# Side-chain substitutions in a minibinder against a GIY-YIG domain protein

A surface that mixes acids, bases and exposed loop backbone is a demanding one to bind, because polar groups that give up water need well-placed partners in return. The site considered here, on a GIY-YIG domain-containing protein from Bacillales, has this character, with a few hydrophobic side chains among the charges. All structures and binding effects described are computed, and none is measured.

Target sequence: MMIDPHWKLKIEQLANTFMNLTPVEINTLDRYAFPKKGGIYAFTTIDQDECVYVGKSGDLRDRIFDAHLNGKGESSLRDALLGRKKTRKPIPVTTIDELDEYVVDNYSLRFYVIEDITLRGCLEDYLNALLKPVYSVSLSMK

Starting 81-residue minibinder: MEYKFVNLDGKPATVTAELPADIDDPDSPPVTVTVPILYDAEGGAYEFYAKTDDGRHIELSASLEAELNERAAEQEREAAR

Co-folded model of the target and the binder:
């Protein structure tokens, strides 16, 4: 059983590129800052740049802005923060406005367009394995 | 890029969630919604999603996605016959 060295290098380089992106302050992002394209994204703490959530989507605008930031659909990140999924670090808020304010005040965001379905899936899995984000679905729900 | 239904037992597979009745009021009483699961296929890889008619994303569990992957692969092989 052998590792493909070309694939290993590609995944490592993309992960490094992604992790080296400048985190963006969430309150500066409107809906149209997010492309309607596939990719990966991460929430990190403002003070320590510690990754708390990594995800992928076929539509970054729908997943990040509509679901995670605005609660327009299901969000495992929002559920974890509210303690609904037996998360290790729920925040002490009880209203949606408090949740939304907490996210803006405590986290920054990176996202990166990756239209290749296989590559964004592999990269999400790789980053979750390396970073072990406290709120990611694979760690918090199972 | 063409979105397709995943079929289980000859019918579109669905997912059910409880969501606030009013998309603009997260405190509105929840309703149960059931929507079909769609997938996009690219180079032998599959990606699944489910949305309500008003555009709300529904998350799929890892175990469900594993089952959908197996079924979608079978579906694509049958269609290529």
């Amino acid at each position: 059983m052998m590792i493909d060295p070309h694939w290993k290098l590609k995944i490592e380089q993309l992960a490094n590129t992604f992790m080296n992106l400048t985190p963006v302050e969430i309150n500066t992002l409107d809906r149209y800052a997010f492309p309607k394209k596939g990719g990966i994204y991460a929430f990190t703490t403002i003070d320590q740049d510690e990754c708390v959530y990594v995800g992928k989507s076929g539509d970054l605008r729908d997943r990040i802005f509509d679901a995670h930031l605005n609660g327009k659909g299901e969000s495992s990140l929002r559920d974890a923060l509210l303690g609904r999924k037996k998360t290790r670090k729920p925040i002490p808020v009880t209203t949606i406005d408090e949740l939304d304010e907490y996210v803006v005040d405590n986290y920054s965001l990176r996202f990166y367009v990756i239209e290749d379905i296989t590559l964004r899936g592999c990269l999400e899995d790789y980053l979750n394995a390396l970073l072990k984000p406290v709120y990611s679905v694979s760690l918090s729900m199972k | 890029m063409e979105y397709k239904f995943v079929n289980l037992d000859g019918k579109p597979a669905t997912v059910t969630a409880e969501l606030p009745a009013d998309i603009d009021d997260p405190d509105s009483p929840p309703v149960t919604v059931t929507v079909p699961i769609l997938y996009d296929a690219e180079g032998g890889a599959y990606e699944f999603y489910a949305k309500t008619d008003d555009g709300r994303h529904i998350e799929l569990s890892a175990s469900l996605e594993a089952e959908l992957n197996e079924r979608a692969a079978e579906q694509e092989r049958e269609a290529a016959r």

Each variant is built from and compared with the incumbent, the best design so far. Substituted residues belong to the binder, and their partners are identified as the target's.

## 1. E59→D/A62→L

Loop residue E59 forms a salt bridge with target R63, hydrogen-bonds to E74 and S76, and lies against S75. Helical A62 has no steady partner. The variant is predicted to weaken binding greatly and yields no reliable pose. Aspartate may be too short for the glutamate's polar network, although the two substitutions are not separated here.

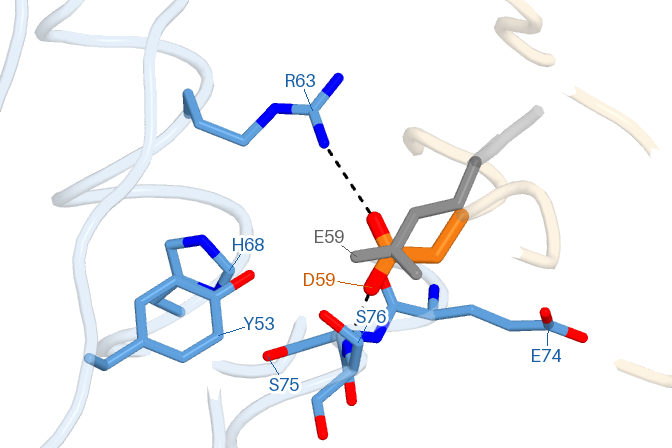
E59→D near target R63, E74, S75 and S76, with the old side chain gray, the new one orange and target residues blue. Throughout, dashed lines are the polar contacts of just the one model drawn; the description keeps to bonds found in a majority of the models.

## 2. I23→V/E42→M/A45→V/E59→L

I23 rests against target K72, E42 hydrogen-bonds to the target I117 backbone, A45 contacts target I117 and T118, and E59 pairs with target R63. Together the substitutions are predicted to destabilize the complex severely, leaving its geometry uncertain. Methionine and leucine cannot reproduce the glutamates' side-chain hydrogen bonds, which may contribute.

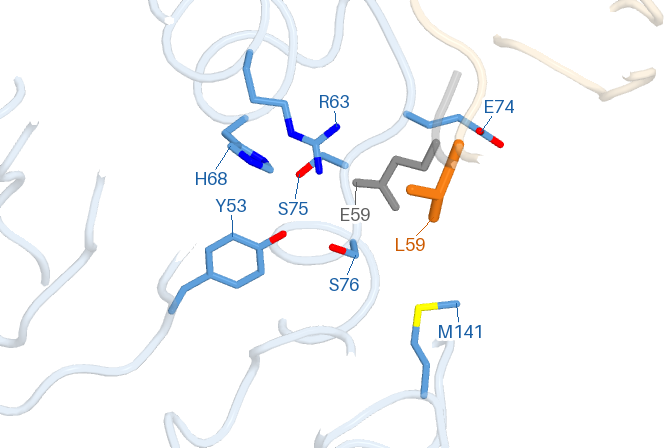
E59→L, laid onto the earlier design's pose, near target R63, E74 and S76.

## 3. E2→A/I23→P/E47→D/I58→V

E47, on strand 4, forms salt bridges with target K56 and R120. I23 contacts target K72, I58 grazes target E74, and E2 lacks a stable contact. This set is predicted to diminish binding sharply, and no dependable model results. A shorter acid might not span both bases, while proline could distort its loop.

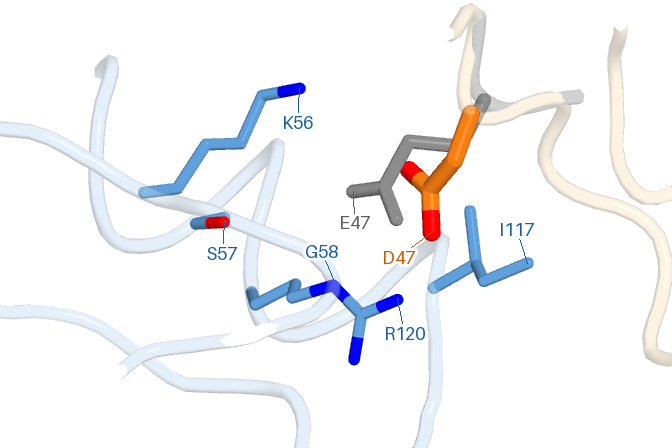
E47→D, superposed on the earlier design's pose, near target K56, I117 and R120.

## 4. A17→V/I23→L

A17, on strand 1, brushes target E74, and loop residue I23 lies against target K72. The pair is predicted to weaken binding substantially. No trustworthy pose emerges, and the original contacts do not explain so large an effect from such conservative changes.

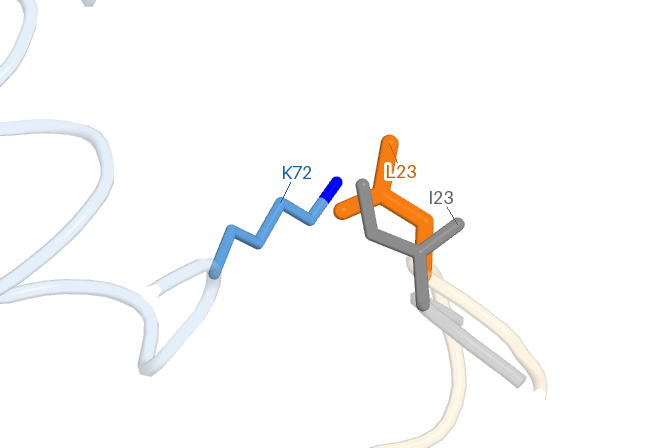
I23→L beside target K72.

## 5. E42→Q/A45→G/G55→S/R56→E

E42 and A45 both meet target I117. G55 lightly contacts target D62, and R56 lies along target K72 and G73. The combination is predicted to destabilize the complex markedly, with no clear binding mode. Glycine may loosen strand 4, and the charge reversal puts an acid on a loop that runs past target E74.

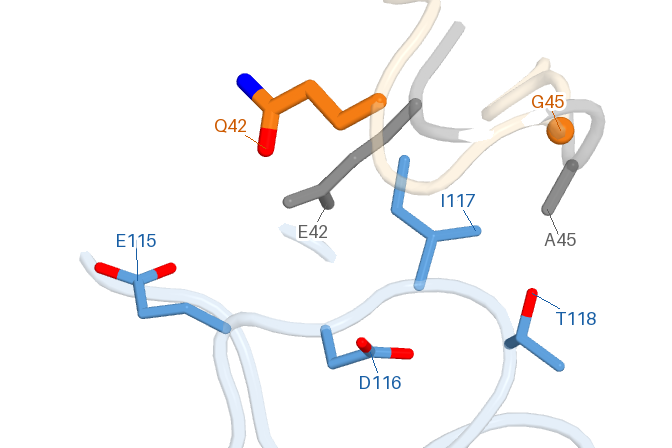
E42→Q and A45→G, laid onto the earlier design's pose, near target E115, D116, I117 and T118.

## 6. D40→E/E42→Q

Both strand 3 acids lie against target I117, and E42 also hydrogen-bonds to its backbone. The variant is predicted to strengthen binding greatly and becomes the incumbent.

E40 keeps the I117 contact and adds a salt bridge with target R120. Q42 hydrogen-bonds to the backbone of both target E115 and I117 and rests against D116. Elsewhere, binder L19 meets target E74, while binder K51 loses target D62 and binder A45 draws back from target T118. The extra methylene probably brings the acid within reach of R120, and an amide can donate hydrogen bonds without repelling nearby acids. The gain belongs to the pair.

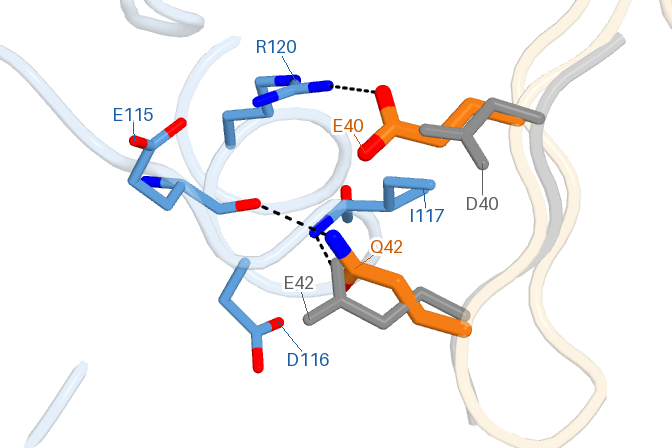
E42→Q and D40→E near target E115, D116, I117 and R120.

## 7. A45→Q/R56→E/E59→D/E76→R

A45 now only skims target I117 and T118. R56 contacts target K72 and G73, E59 engages target R63 and S76, and binder E76 has no steady partner. These substitutions are predicted to diminish binding heavily, and the pose is unresolved. Altering two residues of the same contact loop may be too disruptive.

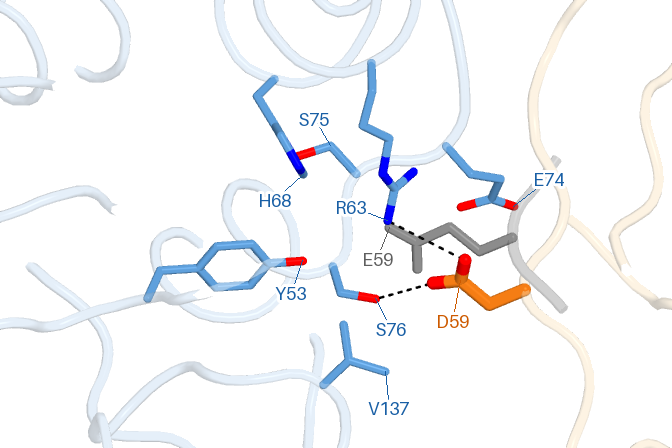
E59→D near target R63, E74, S75 and S76.

## 8. L19→W/D24→E/Q42→D/E59→I

L19 contacts target E74, D24 forms a salt bridge with target K72, Q42 bonds to the target backbone, and E59 pairs with target R63. The variant is predicted to weaken binding drastically and cannot be placed reliably. Plausible costs include the bulk of tryptophan, an acid near target D116 and the loss of polar bonding at position 59.

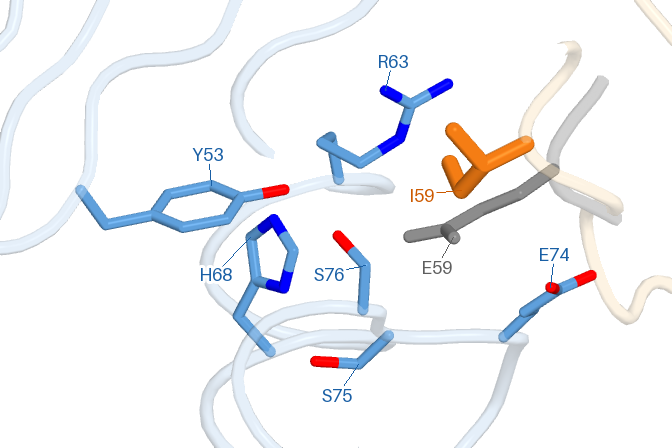
E59→I near target R63, E74 and S76.

## 9. E40→I/Q42→E

E40 pairs with target R120, and Q42 bonds to the backbone at target E115 and I117. Replacing both is predicted to destabilize the complex strongly.

I40 still contacts target I117 but cannot form the salt bridge. E42 retains the I117 hydrogen bond, loses that to E115 and brings its charge close to target D116. Binder K51 regains its salt bridge with target D62, apparently without compensating. The result suggests that charge serves better at position 40 than at 42.

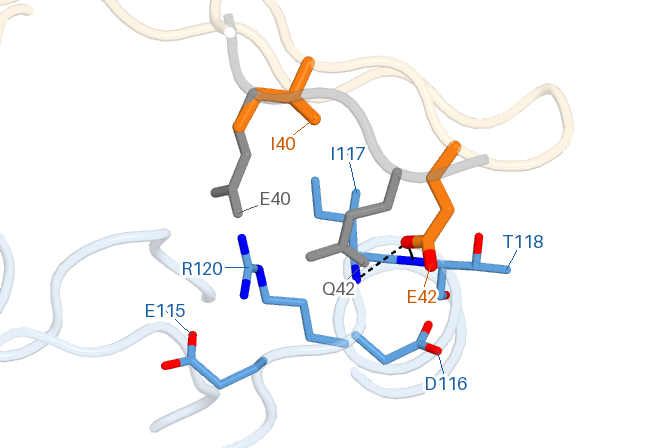
Q42→E and E40→I near target E115, D116, I117 and R120.

## 10. L19→Q/A45→V/Y46→L/E47→M

L19 lies against target E74, A45 and Y46 are at the fringe of target I117, and E47 bridges target K56 and R120. The set is predicted to diminish binding greatly, giving no credible pose. Methionine offers neither base a countercharge, and three adjacent substitutions may also disturb strand 4.

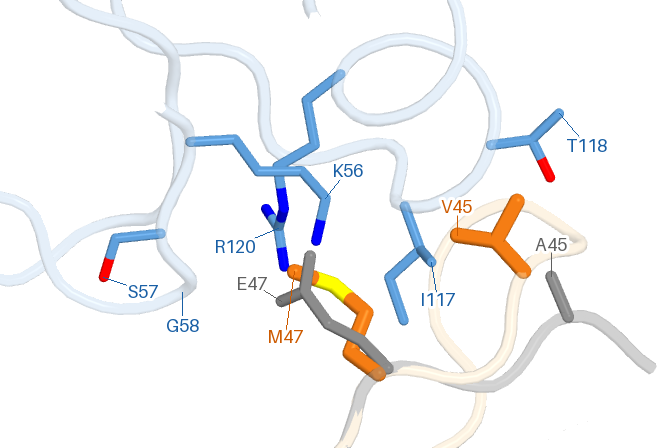
E47→M and A45→V, superposed on the earlier design's pose, near target K56, I117, T118 and R120.

## 11. I23→R/E59→D

I23 contacts target K72, while E59 engages target R63, E74, S75 and S76. This pair is predicted to weaken binding.

R23 stays against K72, now placing like charges together. D59 keeps the backbone hydrogen bond to E74 but sits near that residue's acid and loses R63, S75 and S76. Binder H57 gains a hydrogen bond to target R63 and binder K51 a salt bridge with target D62, whereas the E40 salt bridge and L19 contact disappear. Lost pairings and added repulsion probably outweigh the gains.

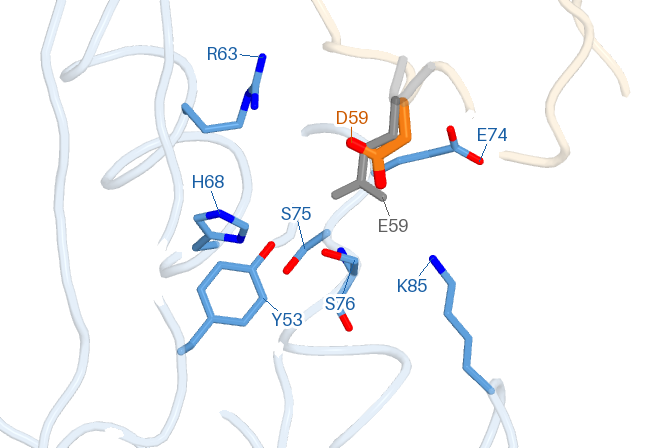
E59→D near target R63, E74, S75 and S76.

## 12. I58→Y/E59→Y

I58 makes glancing contact with target E74, and E59 sits against target R63 and the E74–S76 loop. The double substitution is predicted to destabilize the complex severely, with no convincing arrangement. Adjacent aromatic rings may crowd this polar region, and neither supplies a negative charge for R63.

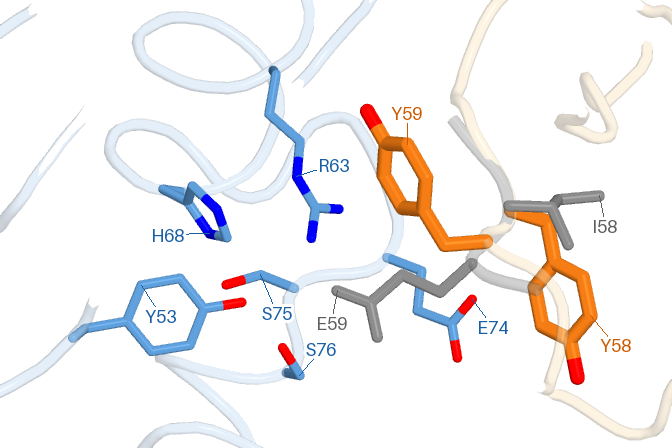
E59→Y and I58→Y near target R63, E74, S75 and S76.

## 13. E47→A/R56→P/S63→N/E65→D

E47 pairs with target K56 and R120, and binder R56 lies on target K72 and G73. Helical S63 and E65 make no lasting contact. The variant is predicted to diminish binding steeply, and its placement is uncertain. Alanine cannot make the salt bridges, and proline may bend the loop away from the target backbone.

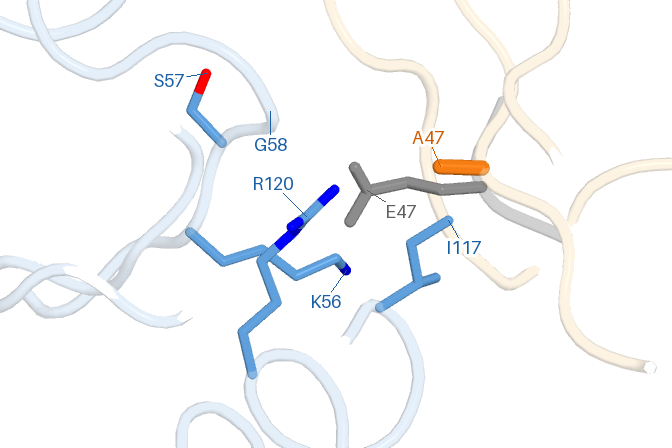
E47→A near target K56, I117 and R120.

## 14. N7→E/E40→I/I58→V/N69→D

E40 contacts target I117 and pairs with R120, I58 grazes target E74, and N7 and N69 have no steady partners. These changes are predicted to weaken binding substantially.

I40 loses the salt bridge and scarcely reaches I117, while the other three positions gain nothing. Binder A17, L19 and K51 pick up contacts with target E74, G73 and D62, respectively. Because Q42 is retained, the result points to the value of E40, though without isolating it.

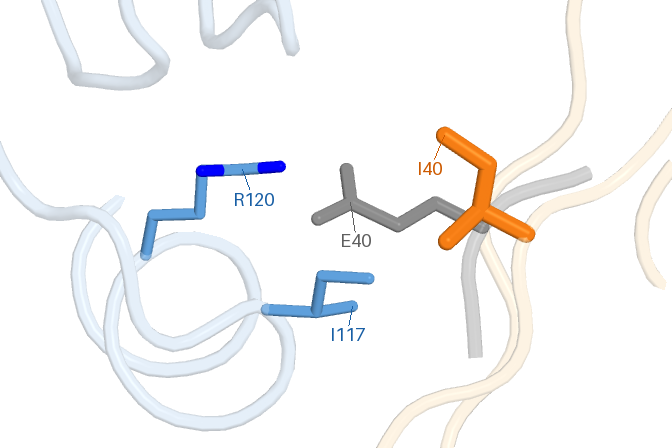
E40→I near target I117 and R120.

## 15. E18→D/L19→V/Y46→A/H57→F

H57 lies against target R63 and shares a backbone hydrogen bond with target E74. L19 contacts that same glutamate, E18 brushes it, and Y46 skims target I117. The combination is predicted to destabilize the complex greatly, and no pose is well supported. Phenylalanine lacks histidine's polar nitrogens, and truncating Y46 might undermine the binder's fold.

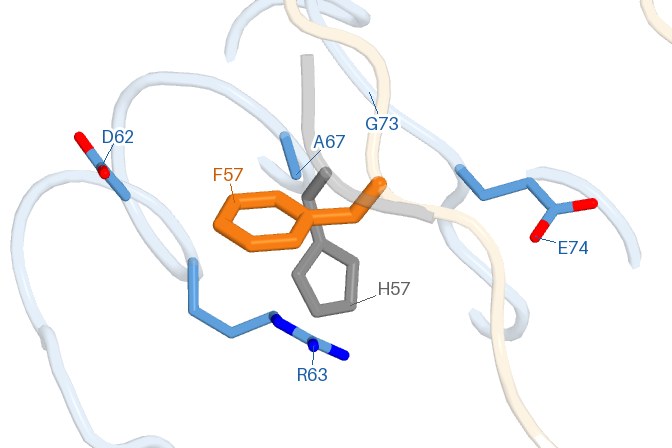
H57→F near target D62, R63, G73 and E74.

## 16. D27→Y/Q42→D

Loop residue D27 has no regular partner, whereas Q42 hydrogen-bonds to the backbone of target E115 and I117. The pair is predicted to diminish binding sharply.

Y27 settles against target T94 and bonds to its backbone. D42, however, loses the glutamine's hydrogen bonds and hardly reaches target I117, which binder E40 also ceases to contact. Aspartate is probably too short and poorly matched to this acidic stretch, and the new tyrosine contact does not appear to compensate.

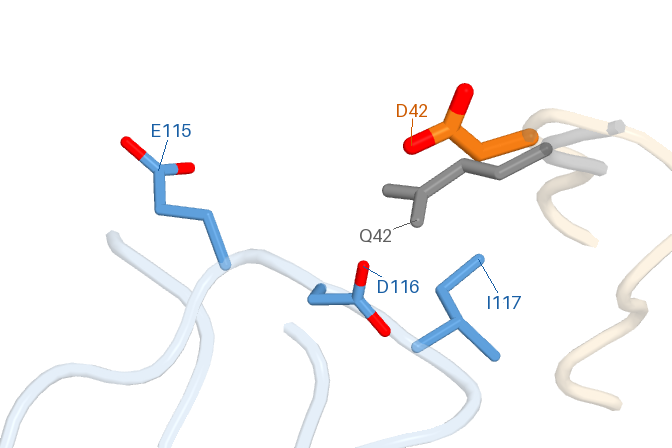
Q42→D near target E115, D116 and I117.

## 17. P26→R/E40→D/A41→P/E47→K

P26 contacts target I96, A41 grazes target I117, E40 pairs with target R120, and E47 pairs with both R120 and K56. The variant is predicted to weaken binding profoundly and has no dependable pose. Lysine would face two target bases, aspartate may fall short of R120, and proline could disrupt strand 3.

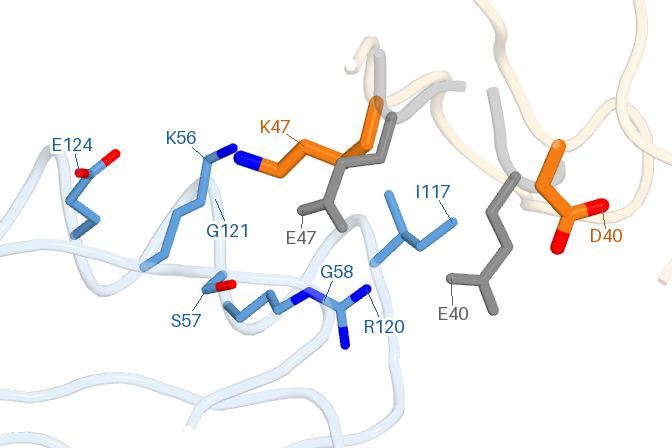
E47→K and E40→D, laid onto the earlier design's pose, near target K56, I117 and R120.

## 18. A41→V/R56→N

A41 lies at the edge of target I117, and R56 rests along target K72 and G73. The two substitutions are predicted to destabilize the complex markedly, leaving the binding mode undefined. Every replacement of R56 accompanies a large predicted loss, so its long side chain may matter, but it is never changed alone.

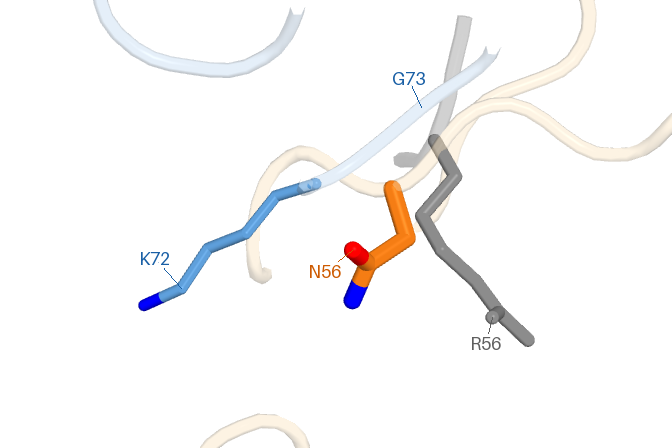
R56→N beside target K72 and G73.

## 19. I23→R/E59→D/A62→L/E70→A

I23 contacts target K72, and E59 engages target R63 and the E74–S76 loop. Helical A62 and E70 have no steady partners. The variant is predicted to boost binding and becomes the incumbent.

L62 makes a new hydrophobic contact with target V137, while A70 stays unengaged. As in variant 11, R23 and D59 sit near like charges, D59 keeps its backbone bond, binder H57 hydrogen-bonds to target R63, and binder L19 loses target E74. This time the E40 salt bridge survives.

Only A62→L/E70→A separates this design from variant 11, so that pair accounts for the reversal, plausibly through leucine meeting valine. Yet E59→D/A62→L is predicted to weaken binding greatly in the starting design, so any benefit appears to depend on the other residues present.

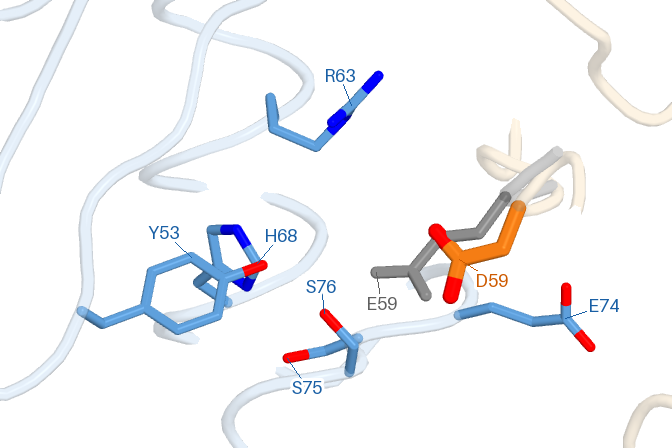
E59→D near target R63, E74, S75 and S76.

## What the target asks of a binder

Variant 19 is the best design overall, carrying I23→R/D40→E/E42→Q/E59→D/A62→L/E70→A. It is predicted to strengthen binding greatly relative to the start, and its interface is modelled with confidence.

Final sequence: MEYKFVNLDGKPATVTAELPADRDDPDSPPVTVTVPILYEAQGGAYEFYAKTDDGRHIDLSLSLEAELNARAAEQEREAAR

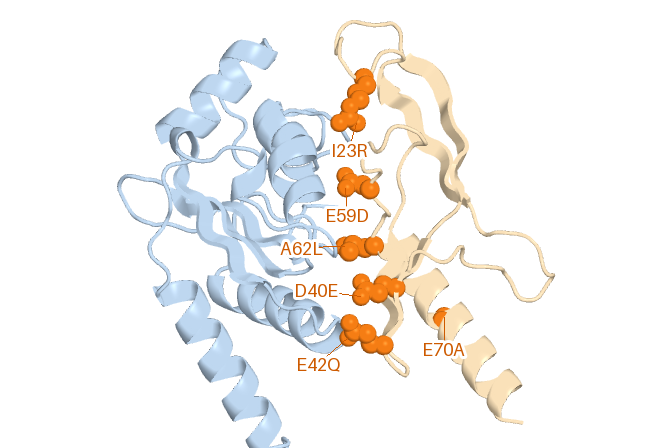
The final complex, with the target pale blue, the binder pale orange and side chains that differ from the start as orange spheres.

The predictions favor a binder whose strands surround target I117 with matched polar groups. That means long acids at positions 40 and 47 for target R120, with E47 also reaching target K56, and a neutral amide at 42 for the backbone beside target D116. Small A45 is retained against the isoleucine.

Along the target's K72–E74 loop, the favored design keeps D24 as a countercharge to K72, R56 for side-chain contact, and H57 and an acid at 59 for backbone hydrogen bonds, with H57 also engaging target R63. Leucine at 62, tested successfully only alongside A70, supplies a hydrophobic partner for target V137. R23 and D59 appear tolerated in this setting rather than beneficial.

The predictions disfavor an acid at 42, a shortened or hydrophobic residue at 40, replacement of E47 or R56, and hydrophobic or aromatic residues at 59. Because every variant combines substitutions, these preferences remain inferences about individual positions.